User: The target is a predicted metal-binding protein from Bacillota.

Target sequence: MKRIAILTCLKSASSVCTGAGCFKAVNQRRGTFEQYREEEIQIEAFFQCNGCHSKLEEDKGMEEKLQRIIDIKPDAVHVGICTMNKDGKRCETIEKIINLLEESHIKCISGTH

Starting minibinder: GVGEMLEALEKVVNRYRDVETREQLDALIDGFIRKLEASLREAGVSVERREEALDYVEHILHAYFQMFKNGEITLDYIIWDMKDVVRDAYRQ

Here is the predicted structure of the unmutated complex.
């Protein structure tokens, strides 16, 4: 059994995204979730950044979120495609979050719905 | 109708393998977005909901193109997912 978390963009989550595409991909073991087709999975968290204009280093709320994810110790954090800009670059805030999670030995996998 | 837009979506996504420049990508996606906007308007989707849905569809199409070029995703997966995204735009 694998325990996973899903990280998505607050901009999408505060607009039209319900998370349904991510859960559909998980439930059908499609995309980056194909690696789990022979396994049970549990989704331990579904979370967002706190926005594009916050300084991550000074955002105590985001710091608390990240510590909670680290304490869960998921086997992987899947990063939503909605975190990519139209220029094809990942959001800078999300990149910093990924680096912090990986520094804490939590694998981050890009490319869920 | 929605069925015609789902067919148009498949054609757009299958063209991703032939896109070489940002200008080609922009033109391809903008063309689809204009068709989708017109279809949503004909179906009675309000201007506010159309604008939100179109922005989201455009965003995800660009992001999926980058994943495809990086070898991270298949065109079949993009079509599979985006059909539901497009259908959802009409339900508003």
């Amino acid at each position: 059994m694998k325990r996973i978390a899903i990280l998505t963009c607050l901009k999408s989550a505060s607009s039209v995204c319900t998370g349904a595409g991510c859960f559909k991909a998980v439930n059908q073991r499609r995309g980056t979730f194909e690696q789990y087709r022979e396994e049970e999975i549990q989704i331990e968290a579904f979370f967002q950044c706190n926005g594009c204009h916050s300084k991550l280093e000074e955002d105590k709320g985001m710091e608390e979120k990240l510590q909670r994810i680290i304490d869960i110790k998921p086997d992987a954090v899947h990063v939503g495609i909605c975190t990519m800009n139209k220029d094809g670059k990942r959001c800078e805030t999300i990149e910093k979050i990924i680096n912090l999670l990986e520094e804490s030995h939590i694998k981050c996998i890009s490319g869920t719905h | 109708g929605v069925g015609e837009m789902l067919e148009a979506l498949e054609k757009v996504v299958n063209r991703y393998r032939d896109v070489e420049t940002r200008e080609q990508l922009d033109a391809l996606i903008d063309g689809f977005i204009r068709k989708l906007e017109a279809s949503l308007r004909e179906a009675g989707v309000s201007v506010e909901r159309r604008e939100e849905a179109l922005d989201y569809v455009e965003h995800i199409l660009h992001a999926y193109f980058q994943m495809f070029k990086n070898g991270e995703i298949t065109l079949d997966y993009i079509i599979w997912d985006m059909k539901d995204v497009v259908r959802d735009a009409y339900r508003q």

Model: Every structure and outcome here comes from computational prediction, not measurement.

User: Where does M67S, in the binder's third helix, land relative to the starting design, our first reference?

Model: On par in the predictions, so the reference stays. The binder's M67 rests against target I81 and G111, which the short serine hardly reaches. Elsewhere, binder W80 gains contact with target A25, while binder Y56 loses its hydrogen bond to target H113. The methionine's packing appears dispensable here.

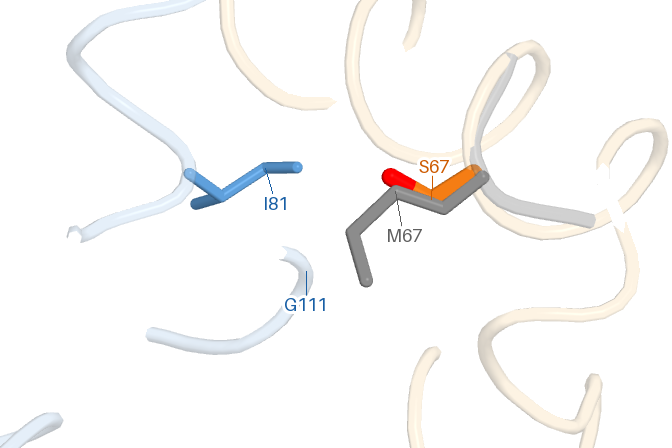
M67S beside target I81 and G111, with the old side chain gray, the new one orange and target residues blue. Throughout, dashed lines are the polar contacts of just the one model drawn; the text goes by what most predictions agree on, which may be fewer bonds.

User: With A63W, in the same helix, would the binder hold the target more firmly?

Model: No, it is predicted to hold far less firmly, and alanine stays. Binder A63 sits against target I81, whereas the tryptophan variant has no reliably placed complex. A likely reason is that the helix lies too close to the target here to fit a large ring.

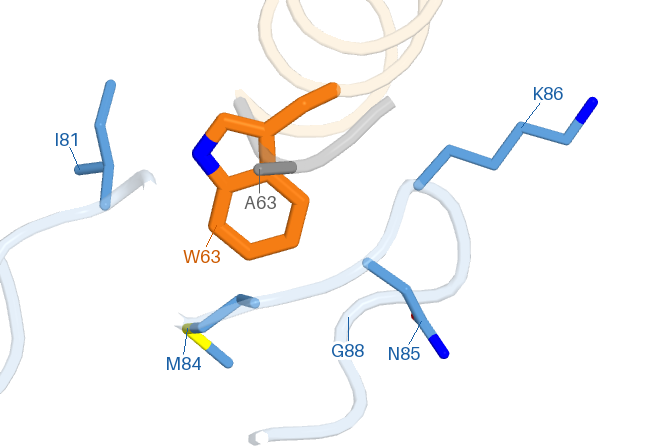
A63W with target I81, M84, N85, K86 and G88.

User: How would Q66F, a turn further along, change the interaction?

Model: It is predicted to strengthen it, and this variant becomes the reference. Binder Q66 contacts target G88, while phenylalanine covers both D87 and G88. A flat, rigid ring probably lies against this target loop better than a flexible amide side chain does.

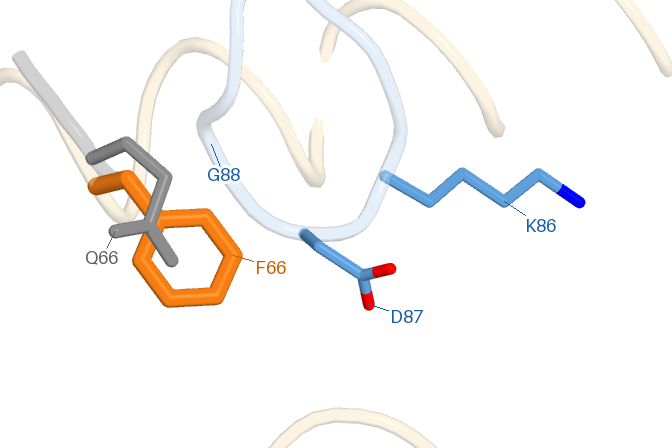
Q66F beside target K86, D87 and G88.

User: Where does E58D, also in the third helix, land against the new reference?

Model: Above it in the predictions, so it is carried forward. Binder E58 both lies against target K86 and forms a salt bridge with it. Aspartate keeps only the salt bridge, and binder H59 gains contact with target N85. The shorter acid may preserve the charge pairing while letting its neighbor settle against the loop.

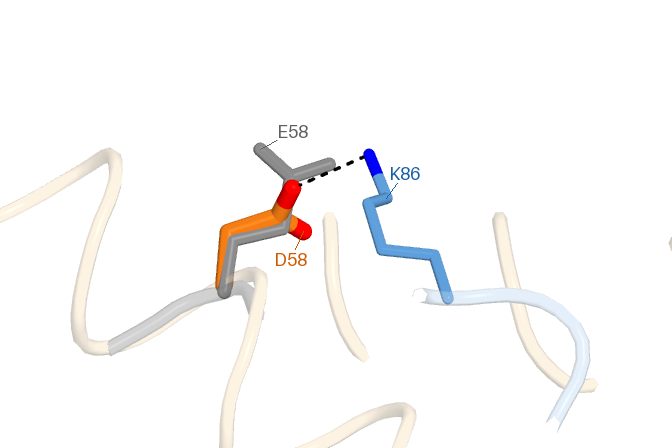
E58D beside target K86.

User: Would F66H give a firmer hold?

Model: No, the modelled hold is about as firm as before, so F66 stays. Histidine keeps the contacts with target D87 and G88 and adds a hydrogen bond to the K86 backbone. Binder A63 and M67 reach target M84, but binder H59 loses target N85, and binder R22 approaches the like charge of target K86. These shifts may cancel, with either ring suiting the site.

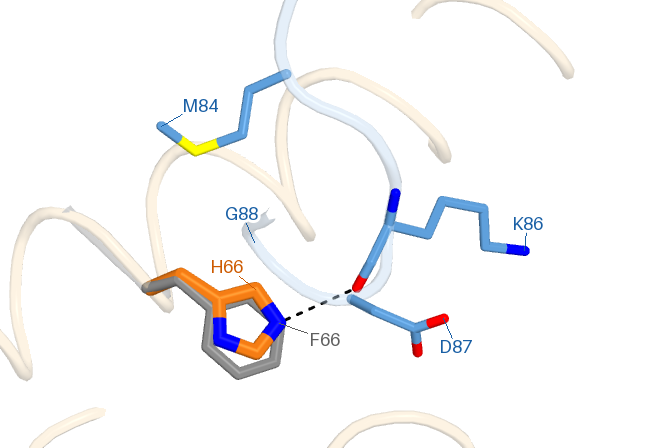
F66H with target M84, K86, D87 and G88.

User: How would E52L+I73V affect the interaction?

Model: The pair is expected to strengthen it, and both replacements enter the reference. In the third helix, binder E52 only grazes target S15 and V16, whereas leucine packs against V16, a sensible nonpolar match. In the binder's following loop, I73 touches target T112, but valine has no consistent contact in this complex.

Binder A63 and M67 also gain target M84, while packing is lost between binder Y56 and target S12 and between binder D84 and target K24. The trial does not separate the two replacements' contributions.

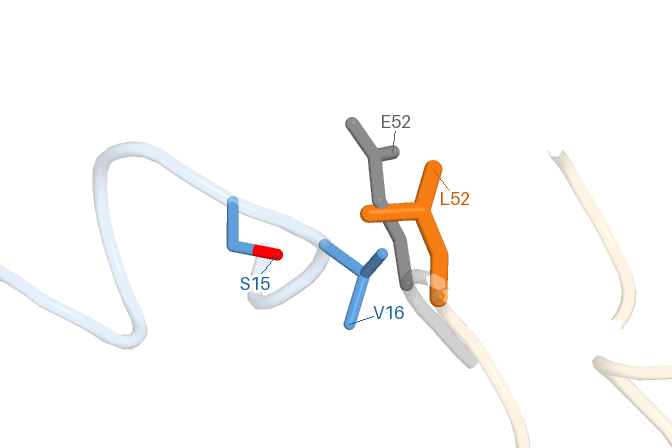
E52L beside target S15 and V16.

User: Where does H62Y+F66Y+M67V, all in the third helix, land?

Model: Above the reference, by prediction, and all three are kept. The target partners are unchanged: K86 for binder position 62, D87 and G88 for 66, and I81, M84 and G111 for 67. The tyrosines and compact valine may fit the same surface more closely, but the contacts neither explain the gain nor single out a replacement.

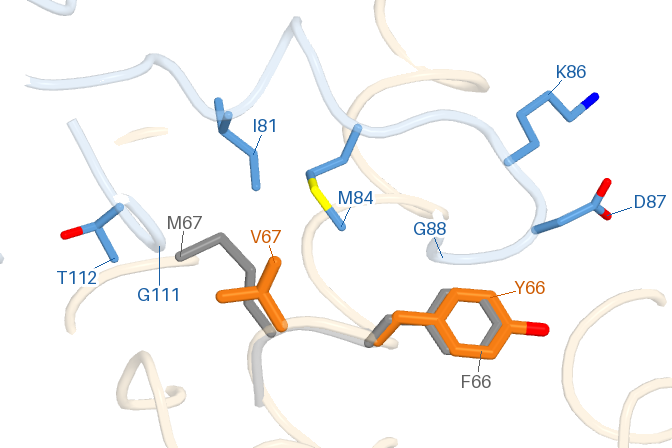
M67V and F66Y with target I81, M84, K86, D87, G88, G111 and T112.

User: Would the binder hold on more firmly with R22K+Y66R?

Model: No, far less firmly according to the predictions, so neither is kept. From the second helix, binder R22 makes a salt bridge with target D87 and a hydrogen bond to the K86 backbone; lysine finds no lasting partner. Arginine at binder position 66 keeps target G88 but loses D87, and binder V67 loses target M84. Loosening two attachments to one loop could explain the drop, though their shares are unknown.

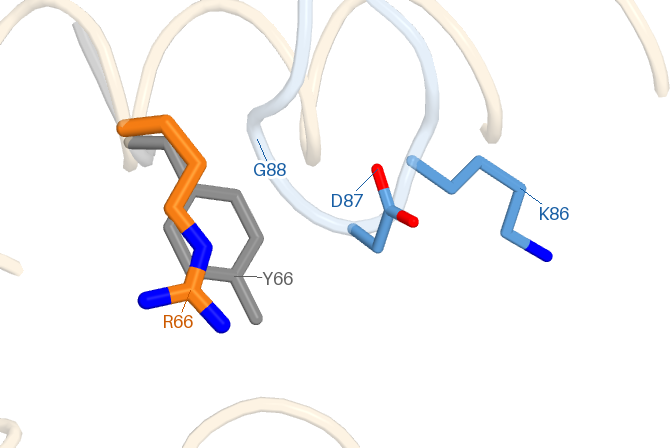
Y66R beside target K86, D87 and G88.

User: What would Y56Q+D81S do to the interaction?

Model: It is predicted to weaken it, leaving the reference in place. In the binder's third helix, Q56 touches target V16 as tyrosine does. In the fourth, D81 only brushes target G21 and H113, while serine hydrogen-bonds to H113. However, binder H59 and I60 both lose target C82, and binder V73 loses target T112. The pair may shift how the binder sits, at a cost the new bond cannot repay.

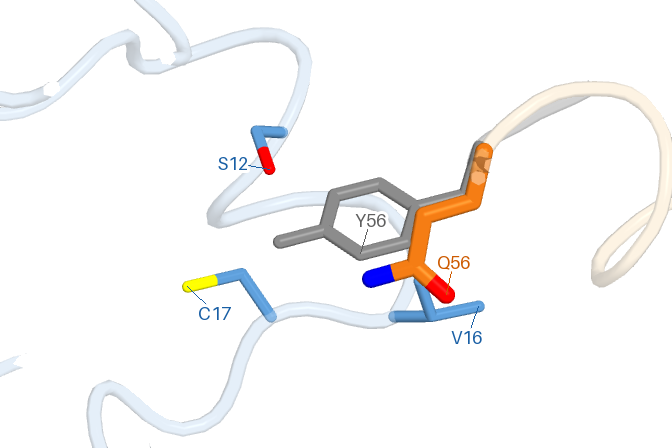
Y56Q with target S12, V16 and C17.

User: Where does W80H, in the fourth helix, fall relative to the reference?

Model: Below it in the predictions, so tryptophan stays. Binder W80 spans target K24, A25, Q28 and R30, while histidine reaches only R30. A hydrogen bond to target H113 also passes from binder Y77 to D81. The broad double ring seems to cover a stretch of target helix that the smaller ring cannot.

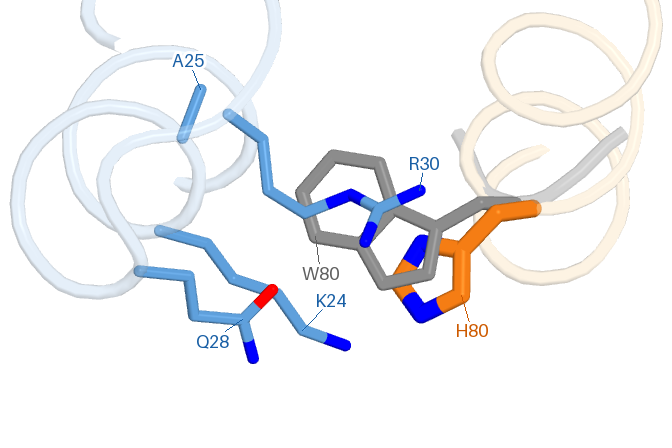
W80H with target K24, A25, Q28 and R30.

User: Would H59Q, in the third helix, tighten the hold?

Model: No, the computed hold is about the same, and H59 remains. This binder histidine lies against target C82 and hydrogen-bonds to the M84 backbone. Glutamine bonds to both backbones, while binder V67 loses its contact with target M84. Either side chain can donate a hydrogen bond, which may be why they are interchangeable.

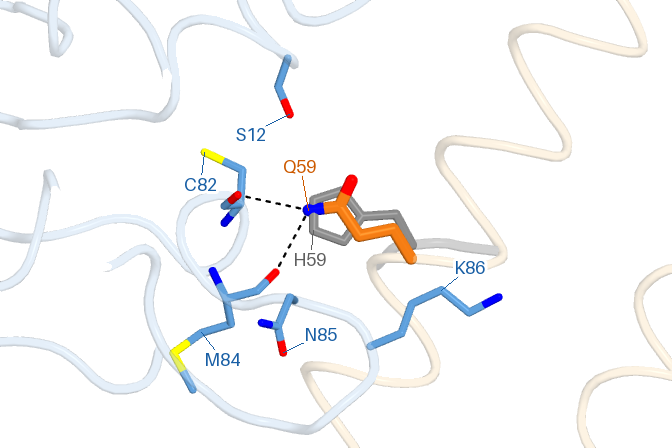
H59Q with target S12, C82, M84, N85 and K86.

User: How would the neighboring replacement I60L change the interaction?

Model: It likely wouldn't, judging by the predictions, so the reference stands. Binder I60 rests on target C82, whereas leucine only skims I81 and C82. The two are equal in size and similarly nonpolar, and the difference in branching appears to matter little.

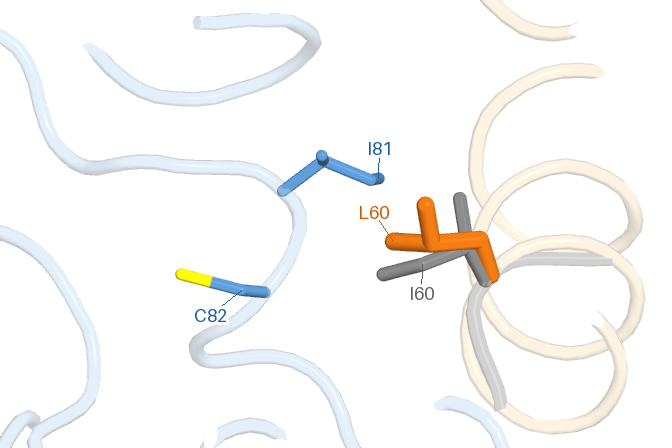
I60L beside target I81 and C82.

User: Where does E72Q+Y77N land?

Model: It is predicted to fall below the reference and is set aside. The binder's loop residue E72 touches target G111, while glutamine has no stable contact. In the fourth helix, binder Y77 lies against target R30, G31 and T112 and hydrogen-bonds to H113; asparagine offers just a hydrogen bond to R30. Binder V73 also loses target T112. Reduced packing is a plausible cause, but either replacement could contribute.

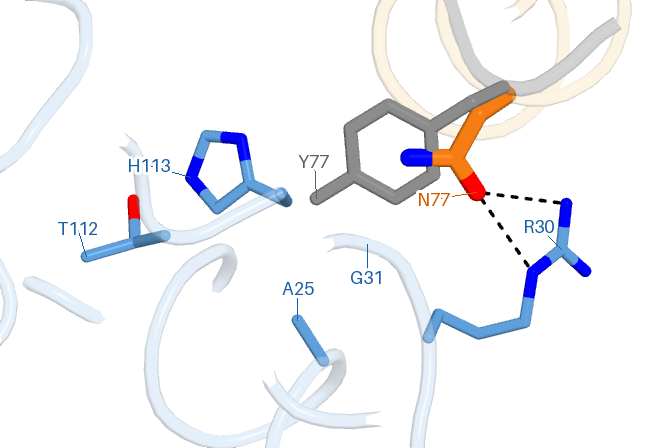
Y77N with target A25, R30, G31, T112 and H113.

User: With E72K alone, would the binder hold more firmly?

Model: No, it is expected to hold about as firmly, and E72 stays. Lysine trades glutamate's packing against target G111 for a glancing touch on G111 and T112. Tolerance of a reversed charge suggests that this loop position contributes little, and points tentatively to Y77N in the previous trial.

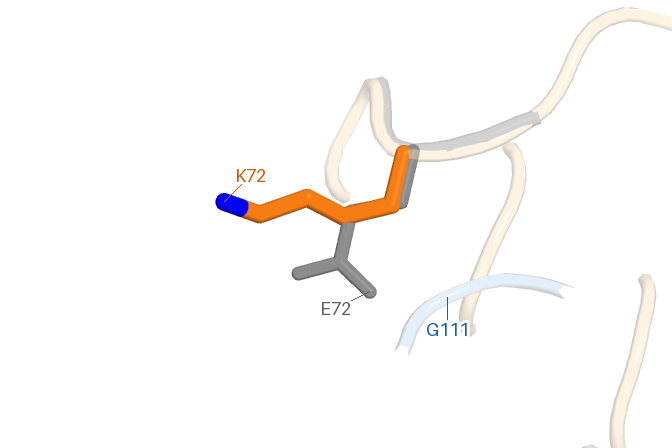
E72K beside target G111.

User: How would Y62H, restoring the starting residue, change the interaction?

Model: Probably very little, as modelled, so Y62 remains. Both rings lie against target K86, and with histidine, binder H59 gains contact with target N85. Either ring seems adequate beside the lysine, which suggests that the earlier triple replacement's gain does not depend on H62Y.

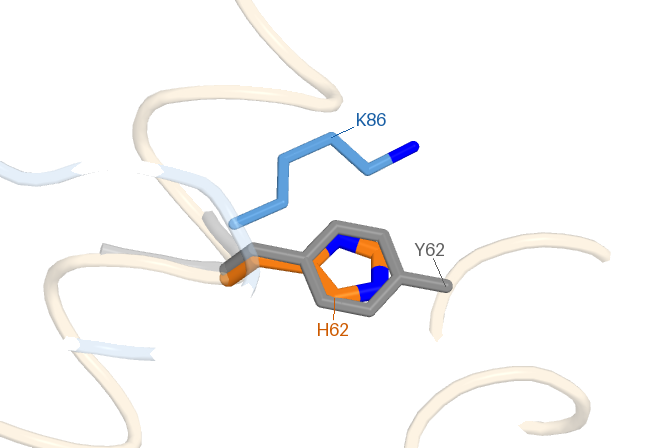
Y62H beside target K86.

User: Where does Y77E stand relative to the reference?

Model: Level with it in the predictions, and tyrosine stays. Glutamate gives up target T112 and H113 but still packs against R30 and G31, adding a salt bridge to R30 and a hydrogen bond to the G31 backbone. Binder Y64 picks up target T112 and binder D81 bonds to target H113, although binder W80 loses target Q28. Unlike asparagine, glutamate retains some packing and pairs charges, which may make up for the missing ring.

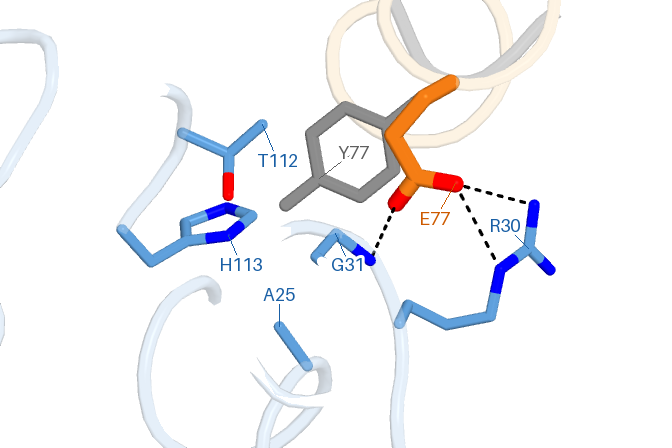
Y77E with target A25, R30, G31, T112 and H113.

User: Would Y56F+A63I+V73M make the hold firmer?

Model: No, the predicted hold is far weaker, and none is kept. Binder position 56 still touches target V16, and 63 still touches target I81 and M84, while 73 moves from target T112 to H113. Binder H59 gains target K86 and binder D81 bonds to target H113, but binder H59 and I60 lose target C82, and binder V67 loses target I81.

Extra bulk at 63 may wedge the third helix away, consistent with A63W, though this trial cannot isolate it.

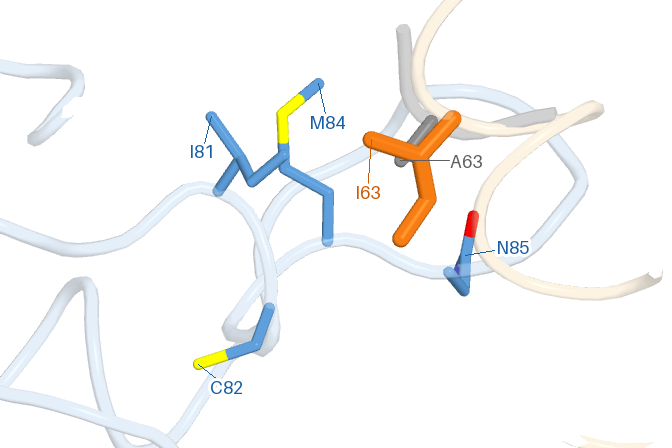
A63I with target I81, C82, M84 and N85.

User: How would D58A+D81N alter the interaction?

Model: It is expected to weaken it, so both aspartates stay. Alanine at binder position 58 loses the salt bridge to target K86 and scarcely reaches it. At binder position 81, asparagine turns a faint contact with target H113 into packing and a hydrogen bond, but binder Y77 loses its own bond there, and binder V73 loses target T112. The missing charge pair is a plausible cause, though it is not tested alone.

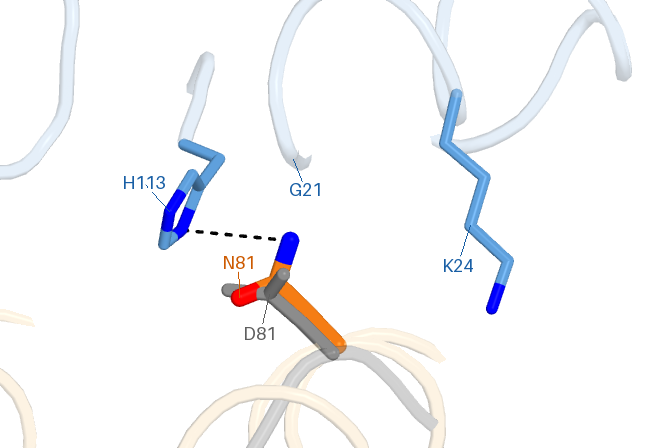
D81N with target G21, K24 and H113.

User: Where does the loop replacement V73Q land?

Model: Below the reference in the predictions, so valine stays. In the current reference, binder V73 rests against target T112. Glutamine instead hydrogen-bonds to the target's G111 backbone, while binder V67 loses target M84 and binder Y77 loses target T112. The longer polar side chain seems to gain its bond at the expense of nearby packing.

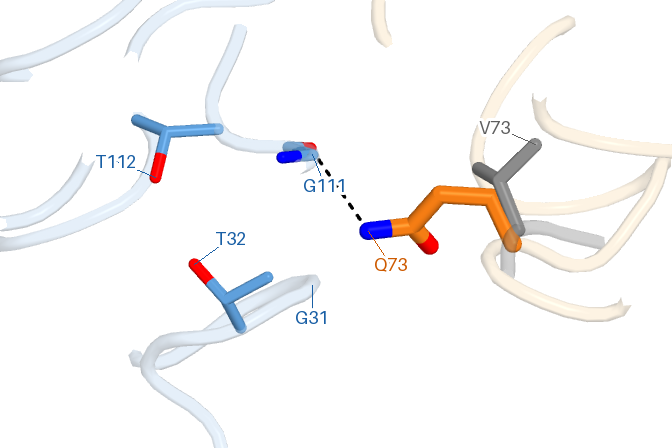
V73Q with target G31, T32, G111 and T112.

User: Which design ranks best overall?

Model: The variant carrying E52L+E58D+H62Y+Q66Y+M67V+I73V. It is predicted to be far better than the start, and its interface is modelled with confidence.

Its sequence: GVGEMLEALEKVVNRYRDVETREQLDALIDGFIRKLEASLREAGVSVERRELALDYVDHILYAYFYVFKNGEVTLDYIIWDMKDVVRDAYRQ

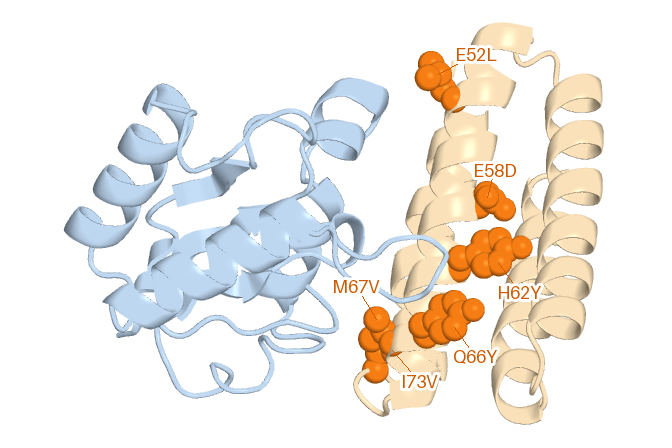
The whole final complex, with the target pale blue, the binder pale orange and side chains that differ from the start as orange spheres.

User: What does this target want from a binder?

Model: The predictions favor a third helix seated close against target I81, C82 and M84, with a small alanine at binder position 63. Along the target's K86 to G88 loop, they favor aspartate over glutamate at binder position 58 and an aromatic ring at 66, with binder R22 pairing with target D87.

Elsewhere on the binder, they favor a broad tryptophan at 80, valine over glutamine at 73, and either tyrosine or glutamate at 77 against target R30 and G31. Leucine at 52 appears to suit target V16, though it is only tested in a pair. Binder positions 59, 60, 62, 67 and 72 tolerate the single replacements tried.

The predictions argue against bulk at 63 or a smaller ring at 80 and, less directly, against giving up the salt bridges to target K86 and D87. They also discourage trading packing for an extra hydrogen bond, an exchange that repeatedly brings no predicted gain.